Client: What is the target?

Consultant: A cystatin domain-containing protein from Pyroglyphidae, the house dust mite family.

Client: Here is its sequence, possibly a single domain: MSKPKQQDDHSKVGPICGGIAPESAEIDPNVREMVKKFQPKVEQKFGRKFQRFEPIKIRTQLVAGTNYFVKCHIGGDDYVHLRIYEPLPCMSKQPELIAIHPEMKKLNDPLDYFE

And the starting 94-residue minibinder: QSELEEKENMLRQIERHLNKLKRNLRRLQRQLKKHENGSKKERKRDLKNIKEAKKNIKKVEKLIKEMKKKIKKVKKREGGGHHGHHHHHHHHHQ

Here is the predicted structure of the unmutated complex.
Amino acid sequence: MSKPKQQDDHSKVGPICGGIAPESAEIDPNVREMVKKFQPKVEQKFGRKFQRFEPIKIRTQLVAGTNYFVKCHIGGDDYVHLRIYEPLPCMSKQPELIAIHPEMKKLNDPLDYFE
Amino acid sequence: QSELEEKENMLRQIERHLNKLKRNLRRLQRQLKKHENGSKKERKRDLKNIKEAKKNIKKVEKLIKEMKKKIKKVKKREGGGHHGHHHHHHHHHQ
């Protein structure tokens, strides 16, 4: 019951749900570097140090800038989902970690929109 | 000149982003047409996404306009130096 509802709501709307691109394992080196800079804040949220912090999947959403939804491997069978906003270069602002999904994730958990 | 190159590079990046936003708007408009006989909830969501996409496009168009003004000012400062050379036109008449 719970799994079909969650998957159906997001995965069945189409490859771009609400303007969010499908998942990709291809991550620009610059985006990878940007995500890795947030490791300390994510560790602080979960109260532990991670063995690794490796972005492995990403979804993007075009705004005045770019929203990234990122799946990071943190060691073993544990993953975290992040939402990051990257402003346009002319906006004189740094990327911002908007949200960290409160639940520890698994490899196959879908990378869906979250607040 | 280094300032000019930096700003022109920024402008190209913003213009590429605008093109992506416009493509996304067209995709959302096609999605609305595909859902024209769908539920009210689906249509409201589609319209909200289109409204937000148009809002983002307007924001980026404003940023492009502002960057073009900055580039024009930089060119005038450098052109002012070149126009200073133009004050020597009287020497060329000899």

Where is the site?

Consultant: Mainly on the target's L62 to G65 and L88 to M91, which binder helices 1 and 2 lie against. Every structure here is a model, and each mutation's effect is inferred from the predicted interface, not measured. We compare each mutant with the parent, the best design so far.

Client: In helix 1, Q13 rests on target P89 and I14 on target C90. What does Q13L/I14F do?

Consultant: Computed binding drops sharply. F14 meets target L88, P89 and C90, but L13 only grazes P89, the binder shifts, and its L63 leaves C90. The ring may be too bulky, though either mutation could be responsible.

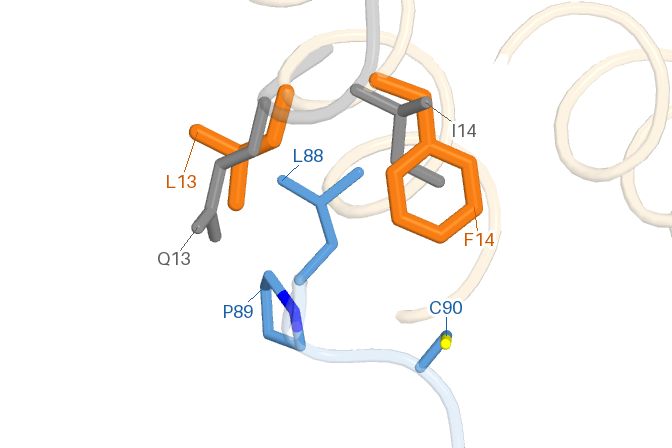
Q13L/I14F by target L88, P89 and C90, with old side chains gray, new ones orange and target residues blue. Dashes in these pictures mark polar contacts in a single prediction; some don't hold up in repeat predictions, and the text doesn't count them.

Client: And M10I/Q31E, also in helix 1? M10 touches target P89, while Q31 brushes target I16.

Consultant: It outperforms in silico and becomes the parent. I10 covers both P89 and C90, and E31 has no consistent contact. Better nonpolar packing is plausible, but the mutations aren't tested separately.

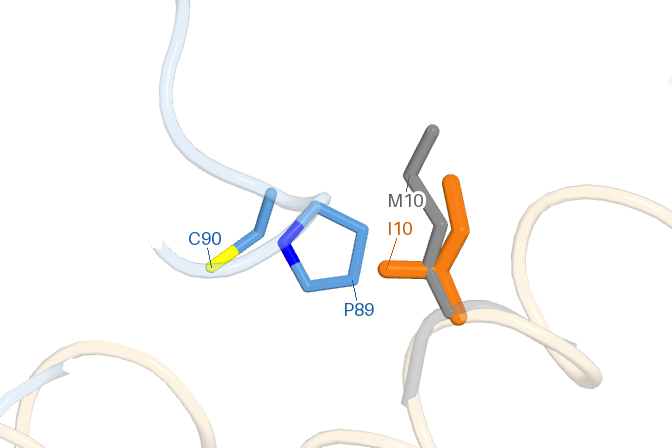
M10I beside target P89 and C90.

Client: N24, in helix 1, just reaches target L62. What about N24L?

Consultant: Computed binding goes up, so L24 is carried forward. The binder repositions, with the leucine against target G19. Glycine has no side chain, leaving a surface that a nonpolar group can probably cover well.

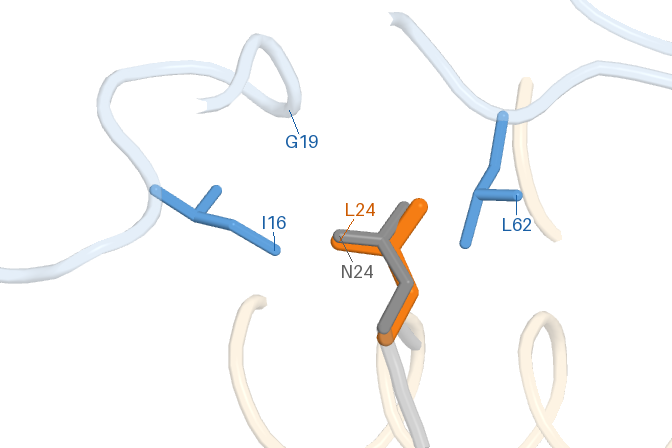
N24L with target I16, G19 and L62.

Client: I10 now sits on target P89 and C90. How does I10V compare?

Consultant: It ties in silico, and the parent stays. Valine reaches the same residues, so isoleucine's extra carbon seems dispensable.

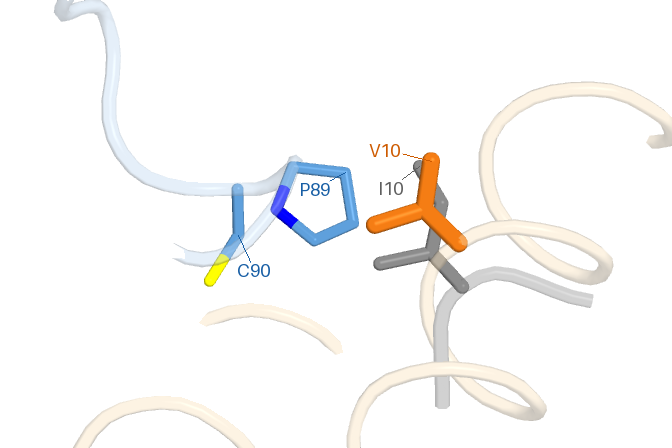
I10V next to target P89 and C90.

Client: What about E31A/V60L? E31 has no regular partner, and V60, in helix 2, lies against target A64 and L88.

Consultant: That mutant underperforms badly in silico. A31 also lacks a partner and L60 keeps valine's, but the binder moves and its Q13 loses target P89. I suspect crowding by leucine, without excluding an effect of A31.

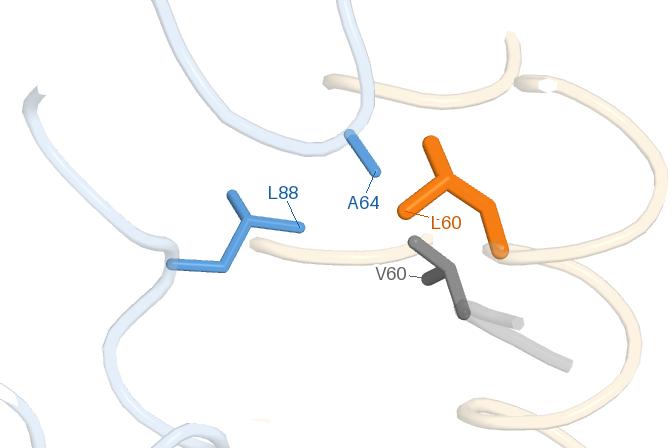
V60L against target A64 and L88.

Client: I14 touches target C90, and L63, in helix 2, touches target C90 and M91. What happens with I14A/L63A?

Consultant: Computed binding rises, making this the new parent. A14 only skims target L88 and C90, A63 keeps M91, and binder Q13 slips off target P89. However, binder H17, K20 and L24 all gain contact with target L62. Removing bulk may let helix 1 settle closer there, though neither alanine can take the credit alone.

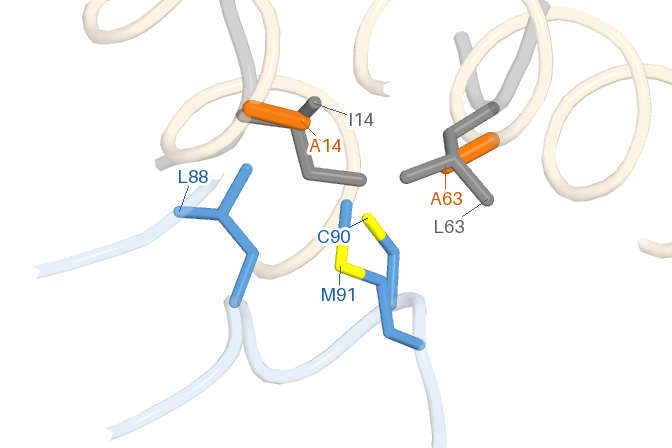
I14A/L63A near target L88, C90 and M91.

Client: With Q13 now at the fringe of target P89, what does Q13W do?

Consultant: Computed binding is essentially unchanged, so Q13 stays. Tryptophan does lie against the proline, often a favorable pairing, and the contacts don't explain why it brings no gain.

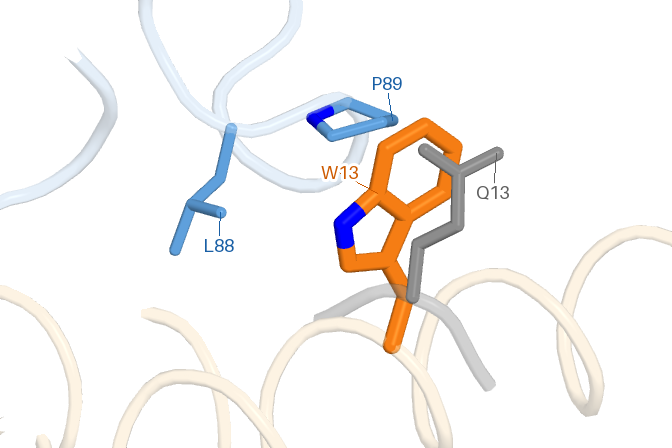
Q13W alongside target L88 and P89.

Client: Take I10V/N56T. I10 covers target P89 and C90. N56, in helix 2, touches target V63 and A64 and hydrogen-bonds to A64's backbone.

Consultant: Computed binding falls steeply. Both new residues keep the packing, but T56 lacks the hydrogen bond, and binder L21 loses target V63. Since I10V alone is neutral, N56T is the likely cause. Threonine's hydroxyl may not reach where the amide does.

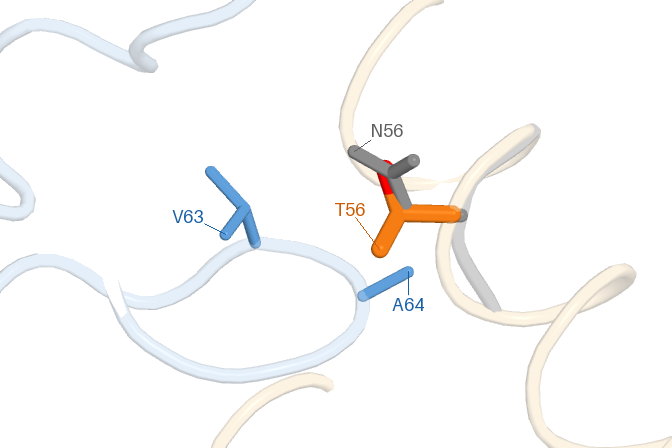
N56T at target V63 and A64.

Client: And L24I/N56H? L24 now spans target G18, G19 and L62, while N56 has that backbone bond.

Consultant: It underperforms in silico. I24 keeps L62 but trades the glycines for target C17, and H56 touches target V63 and A64 without the bond. Either loss could matter.

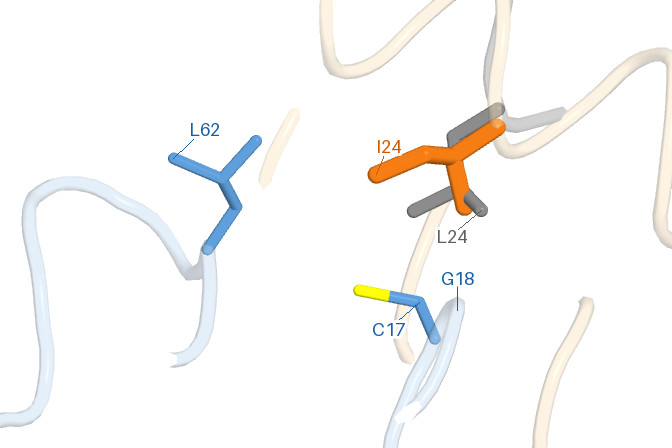
L24I among target C17, G18 and L62.

Client: N56F/A63Q replaces the same asparagine, along with the alanine on target M91. How does it fare?

Consultant: Computed binding goes down. Q63 adds target C90, but F56, though still against target V63 and A64, cannot make the hydrogen bond, and binder L21 loses V63. The missing bond or the restored bulk at binder position 63 may be responsible.

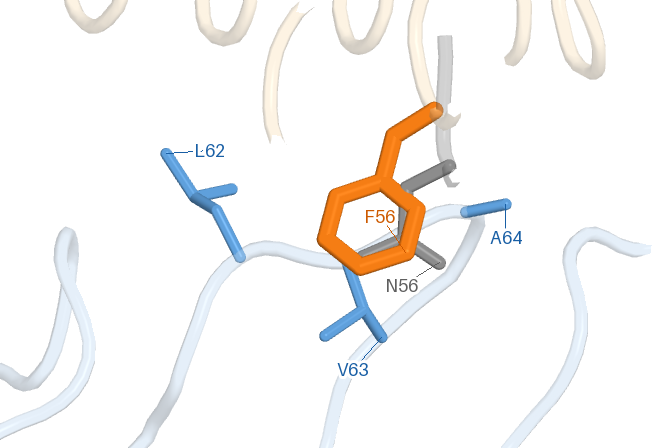
N56F with target L62, V63 and A64.

Client: K20, in helix 1, leans on target L62, and M67, in helix 2, on target C90. What about K20A/M67F?

Consultant: It performs about like the parent in silico and isn't kept. Both contacts persist, and binder Q13 regains target P89. These positions seem tolerant, unless opposing effects cancel.

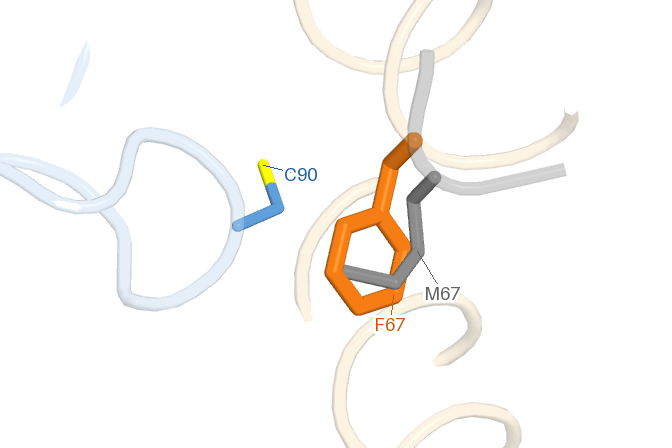
M67F beside target C90.

Client: How about H17Y/N49E? H17 touches target L62, G65 and L88 and hydrogen-bonds to the backbone of target V63 and G65. N49, in helix 2, grazes target C17 and G18.

Consultant: This one underperforms in silico. E49 settles against G18. Y17 retains the packing and the G65 bond, but swaps the V63 bond for one to target T66. Histidine, with a nitrogen on each side of its ring, may fit this backbone better, although N49E could contribute.

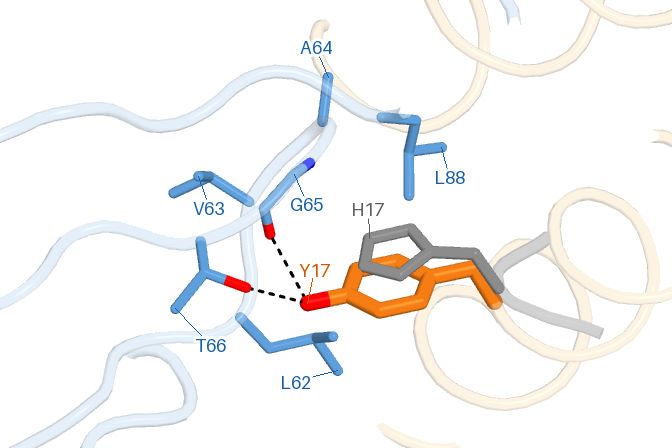
H17Y with target L62 through T66 and L88.

Client: What does L24E do, given leucine's contacts with target G18, G19 and L62?

Consultant: It lowers computed binding. Glutamate makes only glancing contact with them, probably because a charged group prefers water to this uncharged surface.

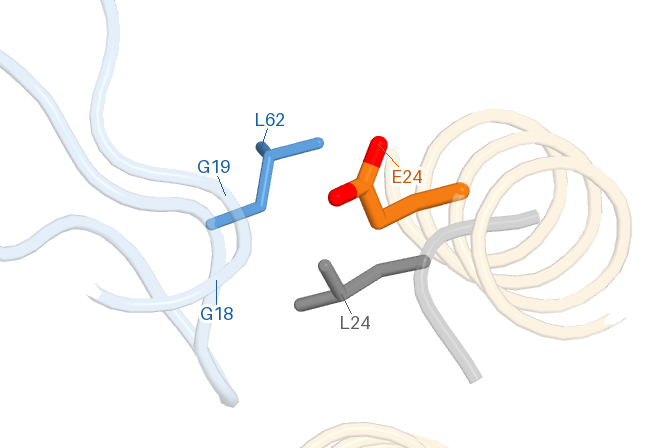
L24E facing target G18, G19 and L62.

Client: In helix 2, R45 hydrogen-bonds to target H10, and V60 rests against target A64 and L88. What about R45S/V60F?

Consultant: Computed binding plunges, and the binder's placement is too uncertain to read contacts from. Phenylalanine may not fit, consistent with the V60L mutant, but losing arginine could also hurt.

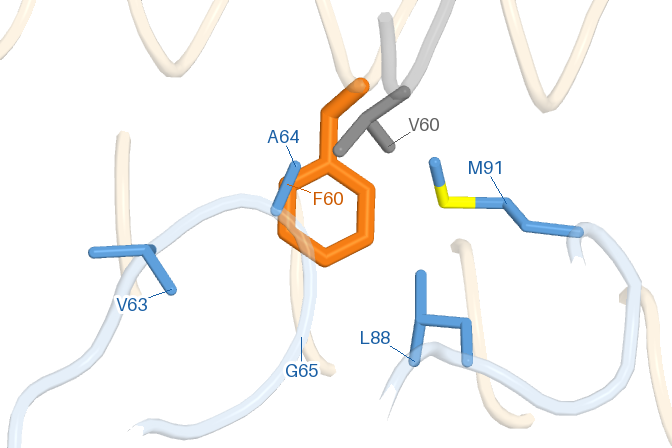
V60F with target V63, A64, G65, L88 and M91.

Client: And L24N/N56M, replacing the leucine over the target's glycines and the asparagine bonded to target A64?

Consultant: It underperforms by a wide margin in silico. N24 touches target I16 instead of G18, G19 and L62. M56 contacts target C17, V63 and A64 but makes no hydrogen bond. Both losses probably count.

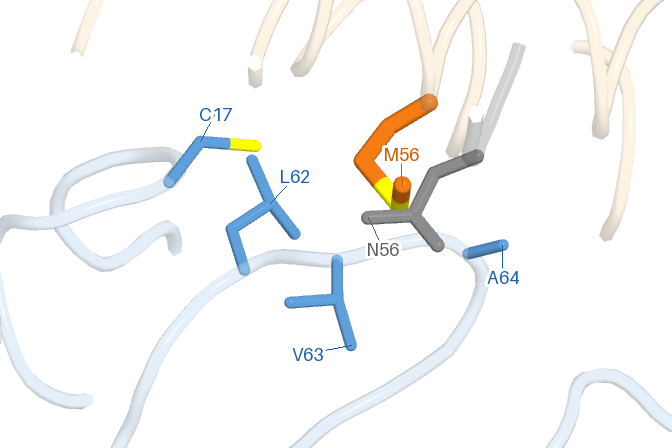
N56M near target C17, L62, V63 and A64.

Client: L21, in helix 1, sits against target L62 and V63, and R45 bonds to target H10. How does L21F/R45K do?

Consultant: Computed binding goes far down. F21 keeps leucine's partners, K45 bonds to the backbone of target S11 instead, and binder K20 loses L62. The ring might wedge helix 1 away, or the H10 bond might matter; this pair can't tell us which.

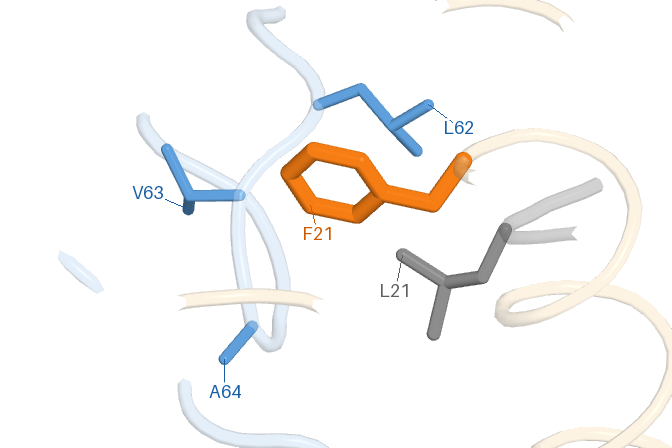
L21F against target L62, V63 and A64.

Client: Which design is best overall?

Consultant: The one carrying M10I/I14A/N24L/Q31E/L63A. It far outperforms the start in silico, with a confidently predicted interface. Its sequence is: QSELEEKENILRQAERHLNKLKRLLRRLQRELKKHENGSKKERKRDLKNIKEAKKNIKKVEKAIKEMKKKIKKVKKREGGGHHGHHHHHHHHHQ

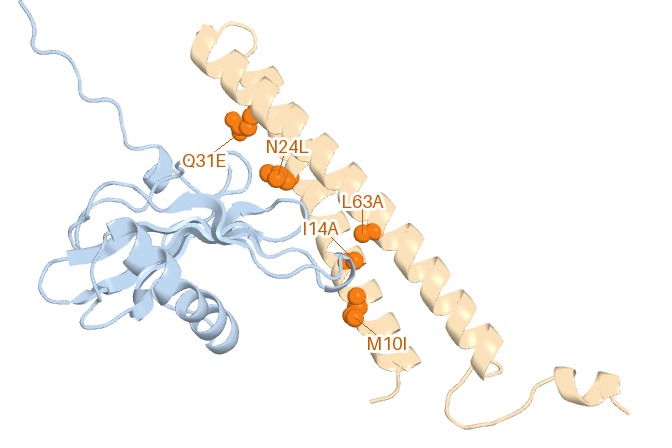
The final complex, with the target pale blue, the binder pale orange and side chains changed from the start as orange spheres.

Client: So what does this target want from a binder?

Consultant: The predictions favor hydrogen bonds to the target's V63 to G65 backbone, surrounded by modestly sized nonpolar side chains. Binder H17 and N56 supply those bonds, and every mutant replacing either underperforms in silico, though always with a second mutation present. They also favor leucine at binder position 24 over target G18, G19 and L62, isoleucine or valine at 10 on target P89 and C90, and alanines together at 14 and 63. Binder L21, V60 and R45 are worth keeping, on evidence from paired mutations only, while positions 13, 20 and 67 look more forgiving. The models argue against asparagine or glutamate at 24 and, less directly, extra bulk at 14, 21, 60 and 63.